# Shaping a nanobody against a BsuPI domain protein

The starting design was a 120-residue nanobody (VHH) that could not be placed on its target with any certainty. That target was an intracellular proteinase inhibitor BsuPI domain-containing protein from Paenibacillaceae, possibly a single domain of it. All structures and binding effects here were computed rather than measured, and may be mistaken.

Target sequence: MNLDYEAKVVFIPETGKRGERVTMKVDYENVDPSESDRSVLRISEYGIYDVMKKEGDRSFSWSYSIPWEAPLRTYEIEVYVLDAQGNKGPIQSVRYQVSG

Starting nanobody: EVQLLESGGGLVQPGGSLRLSCAASGFTISKAAMSWVRQAPGKGPEWVSAIYAGSGSTDYADSVKGRFTISRDNSKNTLYLQMNSLRAEDTAVYYCAKFKYRPGEGYFYRGQGTLVTVSS

Folding the sequences together gives this model.
């Protein structure tokens, strides 16, 4: 596993509102396609652990409907790759604001 | 089965205090993200406060910061909201809510609610 890989993350929409659906897209750079079998999303405070949808060799997406009860804050979202053997790559962290 | 039972609401004067309770059953409260949400008459729901699984860190809506305190008692499996310096705009039905994850979609279980009326 290349330990220098970088997650390029885009959120659509860029900031969230309760009742909206958000899509997160992740493109991993500097990783061998054979080592980017899956991508995992983790939000530890909510006990969220999910395998993202694969869109390409190094590209993944995750979509989520923001519940009305969600706290209005900036969330720290962790992503990392898993290879075919289940070996975990370095965690990359991104922040996402739910403002309204 | 998950059950949430709110209590402690009532009529109080502006500037007064109330403590709301939420008795939880069917899950361990310290292992869940929990929230208080309120709904004023004729208004949409408004998130008030959260306490998170594990760490017990807390967050508050700007409208209640410094006046409300969320807490839990793990031995009683109960969530609390201490409300101080109450204002007329705090009048609402208050709901205790528990997060449930589903792929692609999150839910919050809610109780029946408890009415808080702030009126002189």
């Amino acid at each position: 596993m290349n330990l220098d890989y970088e997650a390029k993350v885009v959120f659509i929409p860029e900031t969230g509102k309760r009742g909206e659906r958000v899509t997160m897209k992740v493109d991993y750079e500097n990783v061998d396609p054979s080592e980017s079998d899956r991508s995992v999303l983790r939000i530890s405070e909510y006990g969220i652990y999910d395998v993202m949808k694969k869109e390409g060799d190094r590209s993944f997406s995750w979509s989520y409907s923001i519940p009305w009860e969600a706290p209005l804050r900036t969330y720290e979202i962790e992503v990392y790759v898993l290879d075919a053997q289940g070996n975990k790559g370095p965690i990359q962290s991104v922040r996402y604001q739910v403002s309204g | 089965e998950v059950q949430l039972l709110e209590s402690g609401g009532g009529l109080v004067q502006p500037g007064g205090s109330l403590r709301l309770s939420c008795a939880a059953s069917g899950f361990t409260i310290s292992k869940a993200a929990m929230s208080w949400v309120r709904q004023a008459p004729g208004k949409g729901p408004e998130w008030v406060s959260a306490i998170y699984a594990g760490s017990g860190s807390t967050d508050y809506a700007d409208s209640v910061k410094g006046r409300f305190t969320i807490s839990r008692d793990n031995s009683k499996n109960t969530l609390y909201l201490q409300m101080n310096s109450l204002r007329a705009e705090d009048t609402a039905v208050y709901y205790c809510a528990k997060f449930k994850y589903r792929p692609g979609e999150g839910y919050f279980y809610r109780g029946q609610g408890t009415l808080v009326t702030v009126s002189s």

Residues are numbered sequentially along each chain, not by an antibody scheme. A script chose the swaps, which fell in the nanobody's three binding loops, CDR1, CDR2 and CDR3. Each candidate was built from and compared with the template, meaning the best design so far.

## CDR3 and its neighbouring loops

The first candidate carried F99V, in CDR3, where the phenylalanine had no dependable target partners. The swap was predicted to weaken binding. Trading a broad ring for a small branched side chain left the nanobody's position just as unresolved, so contacts could not explain the loss.

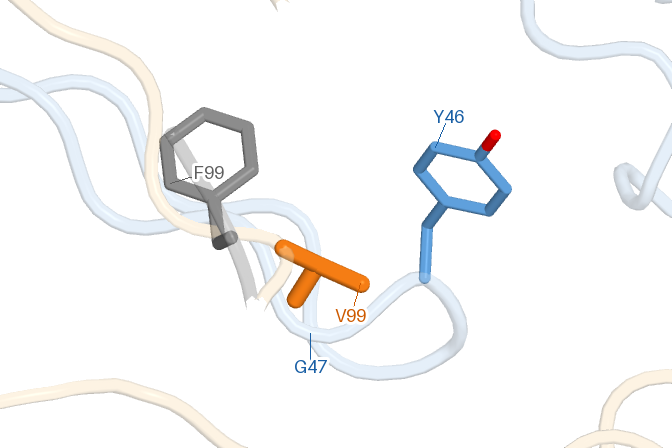
F99V near target Y46 and G47, with the old binder laid onto the new pose, the old side chain gray, the new one orange and target residues blue. Dashes in these pictures mark polar contacts in a single prediction; the text counts only contacts that most of the models share.

A33G+Y52A+G106E changed one residue in each loop, none with established contacts. This was a predicted loss. The swaps removed a methyl group and an aromatic ring and added a negative charge, but no reliable binding mode emerged to show which mattered.

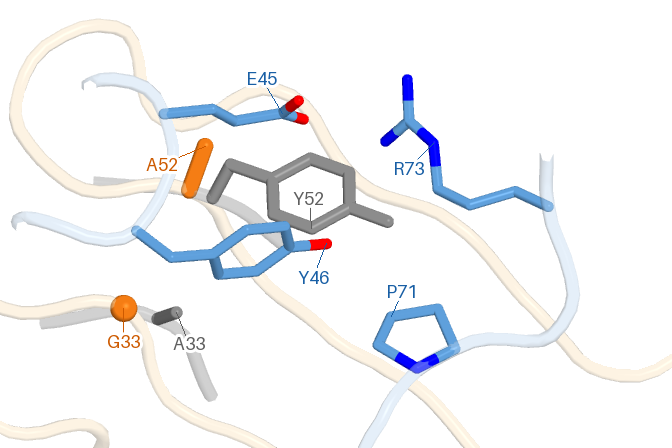
Y52A and A33G beside target E45, Y46, P71 and R73.

Next came S35Y+D59E+G106W, again at positions whose partners were unknown. The combination was expected to hurt. Large aromatic side chains can supply plenty of surface to bury, yet adding them here did not settle the nanobody on the target.

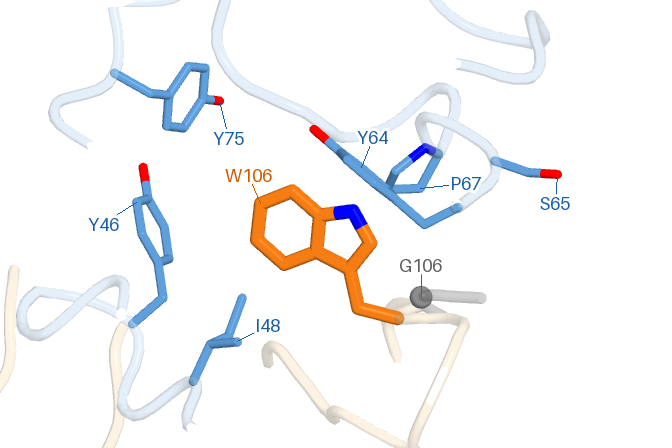
G106W with target Y46, I48, Y64, S65, P67 and Y75.

D59K+G106L+F108N reversed a charge in CDR2 and altered two CDR3 residues, all still without assignable contacts. The candidate was predicted to bind worse. Its placement remained uncertain, leaving the cause open.

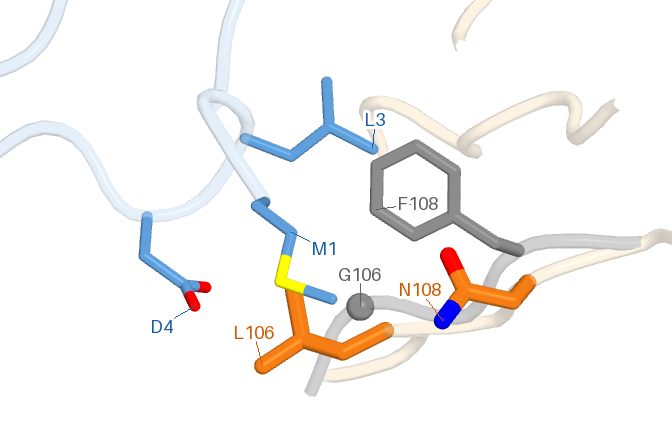
G106L and F108N near target M1, L3 and D4, with the old binder laid onto the new pose.

Y101M exchanged a CDR3 tyrosine, its partners likewise undefined, for a flexible methionine. The change was predicted to be damaging. The ring or its hydroxyl may have been useful, although there was no trustworthy interface in which to check. The starting design remained the template.

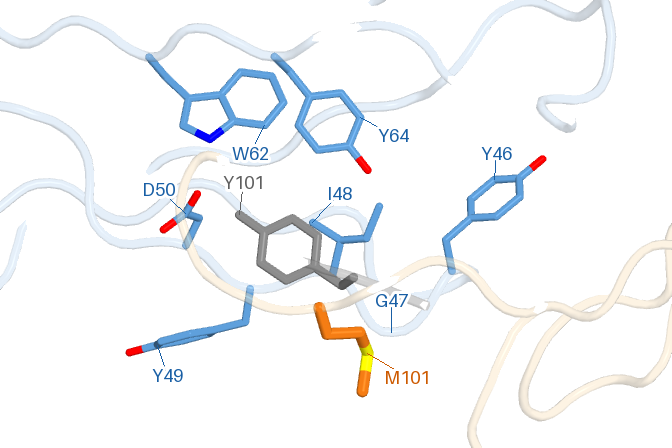
Y101M among target residues including I48, D50, W62 and Y64.

## The target stretch from S44 to D50

P103H replaced a CDR3 proline that had no defined place against the target. It was predicted to strengthen binding and became the template. H103 rested against target D50 and formed a hydrogen bond with it. Histidine can donate a hydrogen bond to a carboxylate, which proline cannot, and this may have helped locate the loop. Releasing proline's backbone constraint could also have contributed.

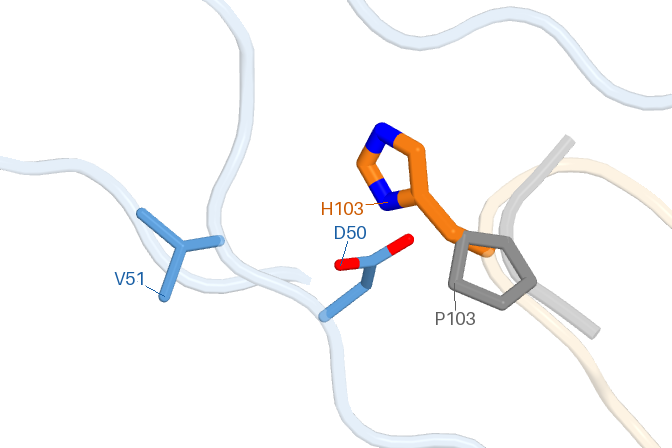
P103H beside target D50 and V51.

In CDR2, A53R lengthened an alanine that only grazed target E45. The result was a predicted gain, and the swap was carried forward. R53 lay along target E45, Y46 and G47 and hydrogen-bonded to the backbone of target S44. The longer reach probably engaged surface that alanine had missed. A positive charge may also have suited the acidic neighbour, though no salt bridge appeared.

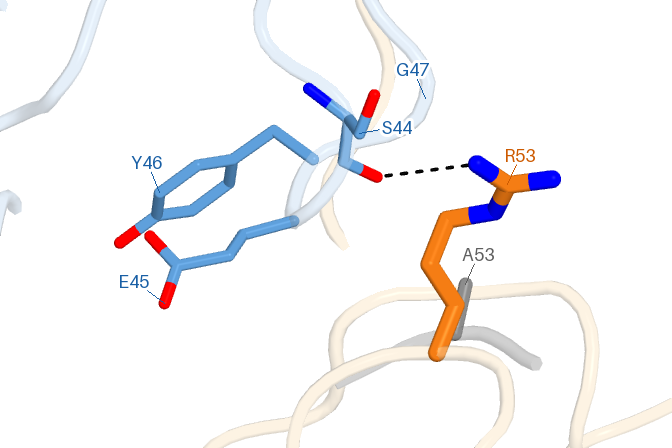
A53R alongside target S44, E45, Y46 and G47.

## The target surface from Y64 to E69

F108R put a charged side chain in place of a CDR3 ring that leaned on target P67 and E69. It was expected to hurt badly, and the template was kept. The nanobody no longer had a credible position. Although arginine might seem a natural partner for glutamate, nonpolar contact was apparently worth more here than an opposing charge.

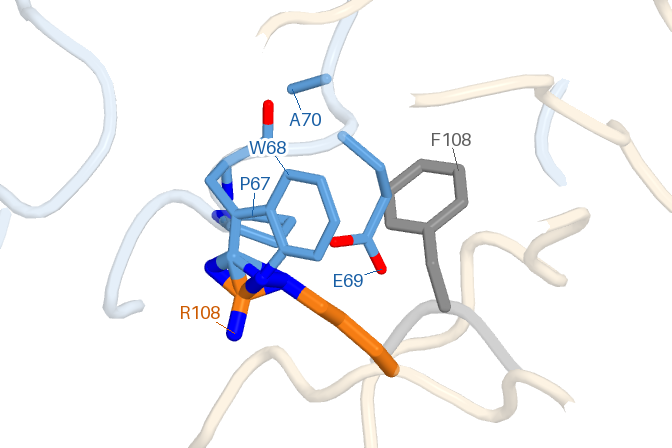
F108R next to target P67, W68, E69 and A70.

G106T added a small branched side chain where glycine had lightly brushed target Y64, S65 and P67. This candidate was predicted to bind worse and was set aside. T106 hydrogen-bonded to target Y64 and pressed against both Y64 and P67. These added contacts did not account for the loss, so there may have been a cost in how the surrounding loop fitted.

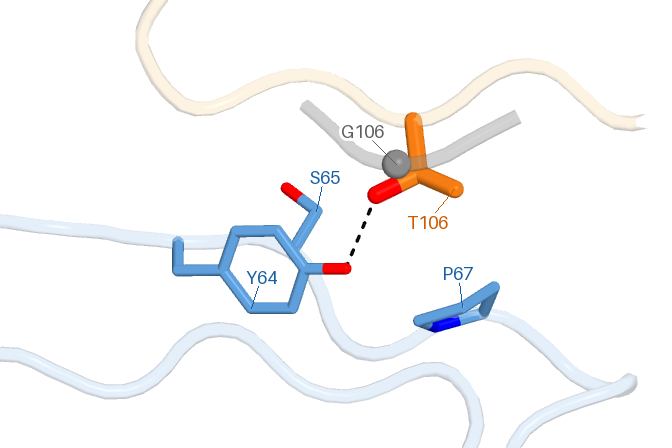
G106T facing target Y64, S65 and P67.

## The target helix and the nearby strands

A33F+R53I+G54Y altered CDR1 and CDR2 together. Binder A33 had touched target Y46, R53 had spanned target S44 to G47, and G54 had no persistent partner. The set was predicted to be advantageous and became the template.

F33 now reached target P71 as well as Y46. Binder I53 and Y54 lay against target E45, and the backbones of I53, Y54 and S55 all hydrogen-bonded to that residue. Elsewhere, binder Y52 gained a hydrogen bond to target Y46, and framework W47 met target R73. The loops seem to have seated more closely around the short helix, but no single swap could be credited.

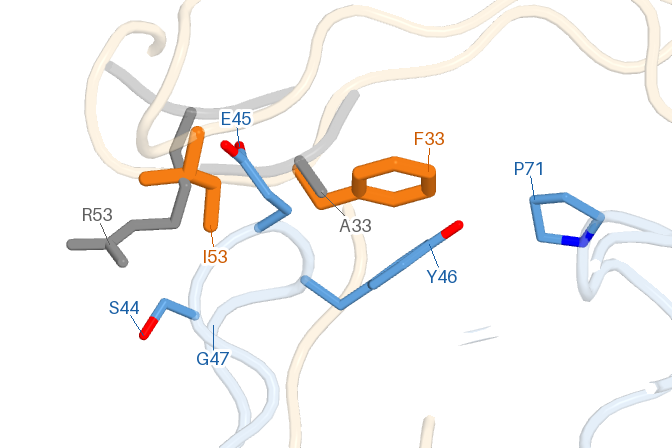
R53I and A33F with target S44, E45, Y46, G47 and P71.

F33Y+S55T+G106E followed. In the template, F33 touched target Y46 and P71, S55 bonded to target E45 through backbone and side chain, and G106 skimmed target Y64, S65 and P67. A large predicted loss resulted, and the binding mode became unclear. An extra hydroxyl in a nonpolar contact, crowding beside target E45 or the new charge could each have been responsible.

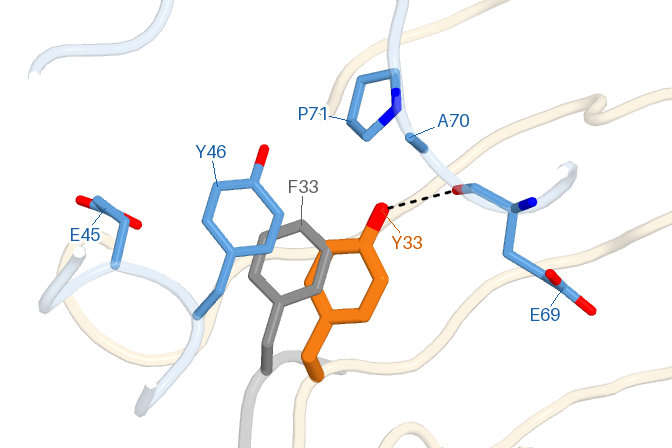
F33Y amid target E45, Y46, E69, A70 and P71.

G106T was then tried alone on this template, where glycine still made only glancing contact with target Y64, S65 and P67. It was predicted to weaken binding greatly. Threonine again bonded to target Y64 and touched P67, while binder F99 lost contact with target I48. This suggested that filling position 106 could disturb another part of CDR3.

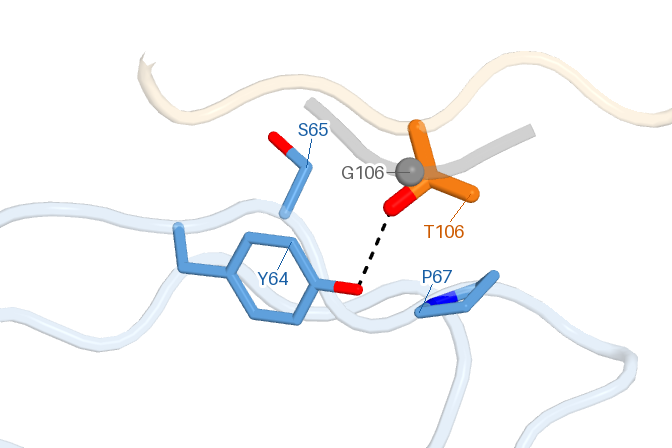
G106T close to target Y64, S65 and P67.

## Aromatic residues facing target Y46, E69 and R73

F99Y added a hydroxyl to the binder ring that sat against target Y46 and I48. The swap was predicted to be tolerated, with about the same binding, and the template stood. Y99 kept the I48 contact, gave up Y46 and hydrogen-bonded to target Y64. The gain and the loss may have roughly cancelled.

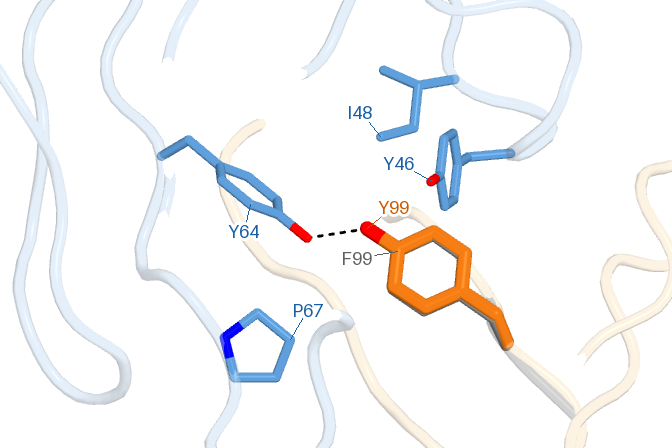
F99Y with target Y46, I48, Y64 and P67.

F108W enlarged the ring resting on target P67 and E69. This was predicted to be severely damaging. Tryptophan kept both partners, but more distant contacts changed. Binder Y52 lost its hydrogen bond to target Y46 and engaged target R73, which parted from binder W47 and the backbone of binder Y60. The bulkier ring may have shifted the nanobody enough to upset that region.

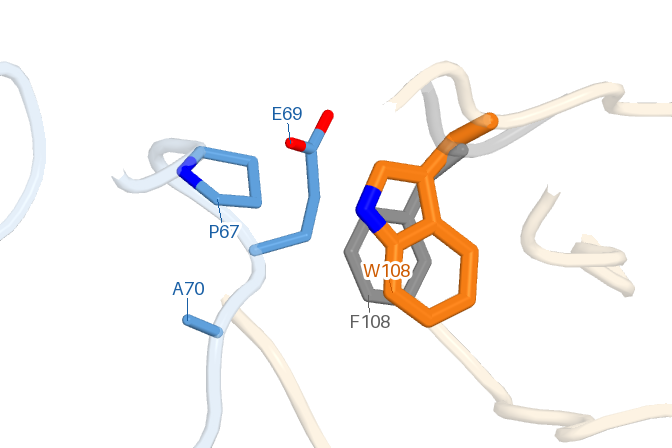
F108W beside target P67, E69 and A70.

Y52F removed the hydroxyl from a CDR2 tyrosine that touched target E45 and Y46 and hydrogen-bonded to the latter. The swap was expected to hurt. F52 stayed against both residues without the bond and also met target R73, which again lost its links to binder W47 and Y60. The hydroxyl plausibly held the ring in a position that left R73 available to the framework.

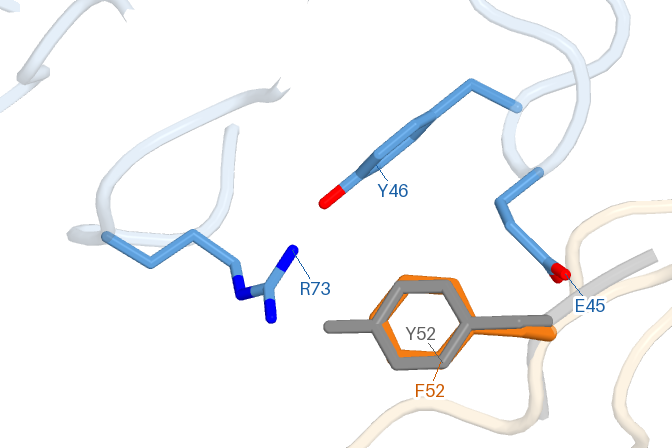
Y52F among target E45, Y46 and R73.

## Across the CDR3 face and its flanks

F33E+Y101V+G106T involved three sets of contacts: F33 with target Y46 and P71, G106 faintly with target Y64, S65 and P67, and Y101 with target I48, D50, W62 and Y64, including hydrogen bonds to D50 and W62. The candidate was predicted to bind far worse and could not be positioned reliably. Losing two well-engaged rings was a likely cause, although G106T alone had already been costly on this template.

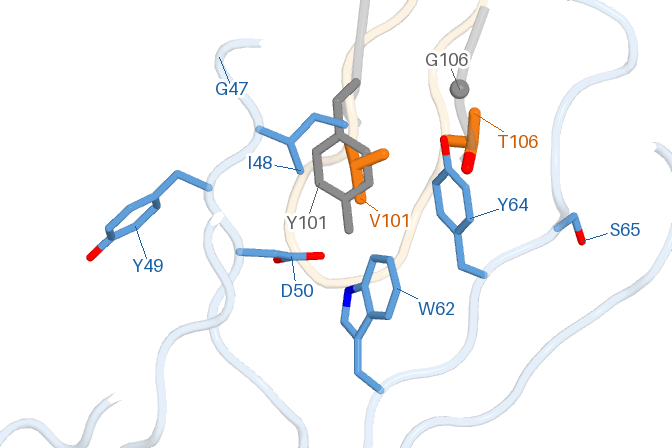
Y101V and G106T near target residues including I48, D50, W62 and Y64.

G106M placed a long, flexible side chain where glycine just reached target Y64, S65 and P67. The predicted loss was large. M106 touched target W62, Y64 and P67, and binder D59 gained contact with target R73. The contacts gave no clear explanation, though the loop may have accommodated the extra bulk poorly.

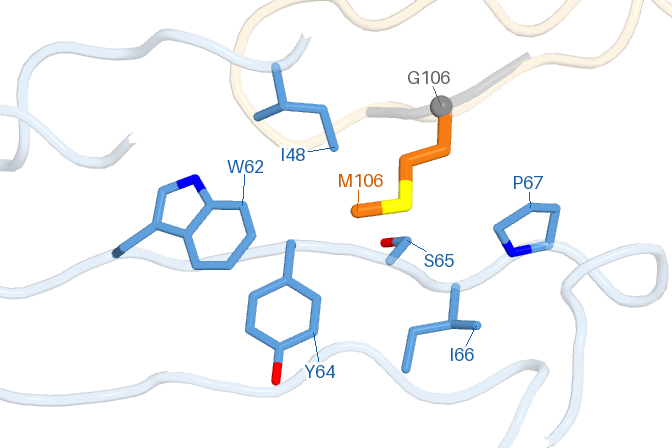
G106M with target I48, W62, Y64, S65, I66 and P67.

F99Y+G106T+F108I combined three CDR3 swaps. Beforehand, F99 lay against target Y46 and I48, G106 grazed target Y64, S65 and P67, and F108 covered target P67 and E69. Together they were expected to help, and the candidate became the template.

Y99 now contacted target E69 and hydrogen-bonded to its backbone, I108 also touched E69, and T106 bonded to target Y64 while meeting P67. Binder I53 and H103 lost their close contacts with target Y46 and D50, respectively. Since F99Y alone had been neutral and G106T alone a predicted loss, the swaps probably depended on one another. The smaller isoleucine may have made room for the other two, but F108I was never tried alone.

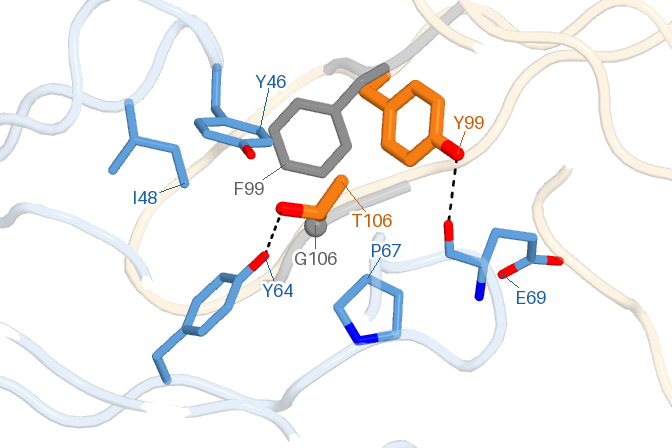
F99Y and G106T with target Y46, I48, Y64, P67 and E69.

F33Y+D59Y+Y99L changed the ring touching target Y46 and P71, an aspartate salt-bridged to target R73, and the tyrosine bonded to the backbone of target E69. Binding was predicted to weaken sharply, and no dependable placement remained. The swaps removed the charge and hydroxyl behind two polar links, a plausible cause. F33Y had also appeared in an earlier large loss, but its own effect was never isolated.

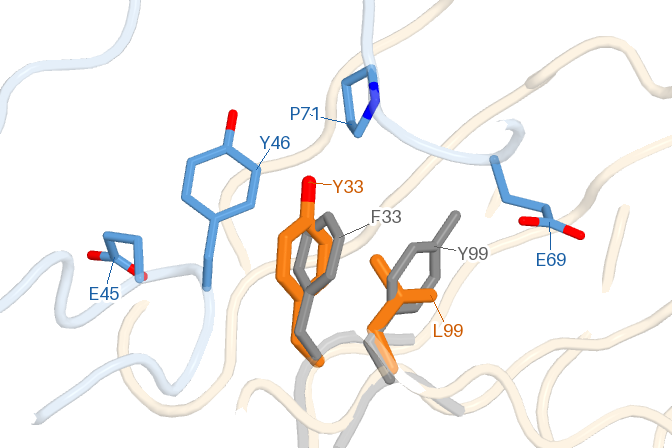
F33Y and Y99L near target E45, Y46, E69 and P71, with the variant laid onto the earlier design's pose.

## The complete interface

The best design carried A33F+A53I+G54Y+F99Y+P103H+G106T+F108I relative to the start. It was predicted to bind far better than the starting nanobody, and its interface was modelled with confidence.

Final nanobody: EVQLLESGGGLVQPGGSLRLSCAASGFTISKAFMSWVRQAPGKGPEWVSAIYIYSGSTDYADSVKGRFTISRDNSKNTLYLQMNSLRAEDTAVYYCAKYKYRHGETYIYRGQGTLVTVSS

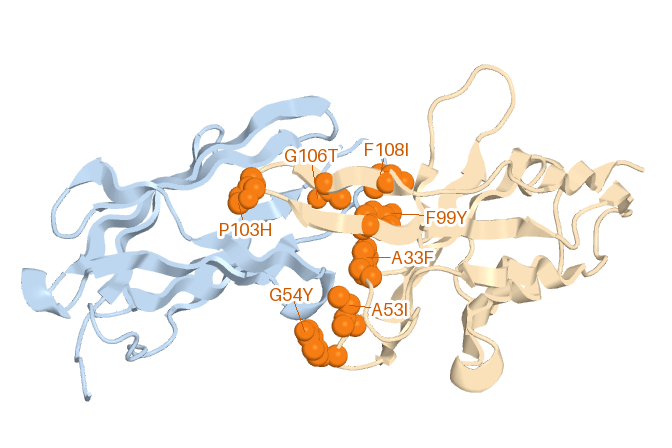
The whole final complex, with the target pale blue, the binder pale orange and side chains that differ from the start as orange spheres.

Around the target's short helix, the predictions favored a CDR2 backbone at positions 53 to 55 that hydrogen-bonded to target E45. Beside it they favored rings: phenylalanine at binder 33 against target Y46 and P71, and tyrosine at binder 52 with its hydroxyl intact. Target R73 was held by an acidic side chain at binder 59, together with framework W47 and the Y60 backbone.

Along the strands, the favored design set binder Y101 against target I48, D50, W62 and Y64, where tyrosine offered both nonpolar surface and hydrogen bonding. Binder G104 paired backbone to backbone with target S65, and binder E105 formed a salt bridge with target R21. H103, despite its early predicted benefit, was no longer a steady contact. Target E69 was surrounded by binder Y99 and I108 and framework V37 and P45.

The predictions disfavored arginine or tryptophan at binder 108, replacing the tyrosine at 101, and candidates with a non-aromatic residue at 99 or a more polar one at 33, though several of those swaps were seen only in combination. At 106 they favored keeping glycine unless threonine came with tyrosine at 99 and isoleucine at 108, so those three positions are best considered as a unit.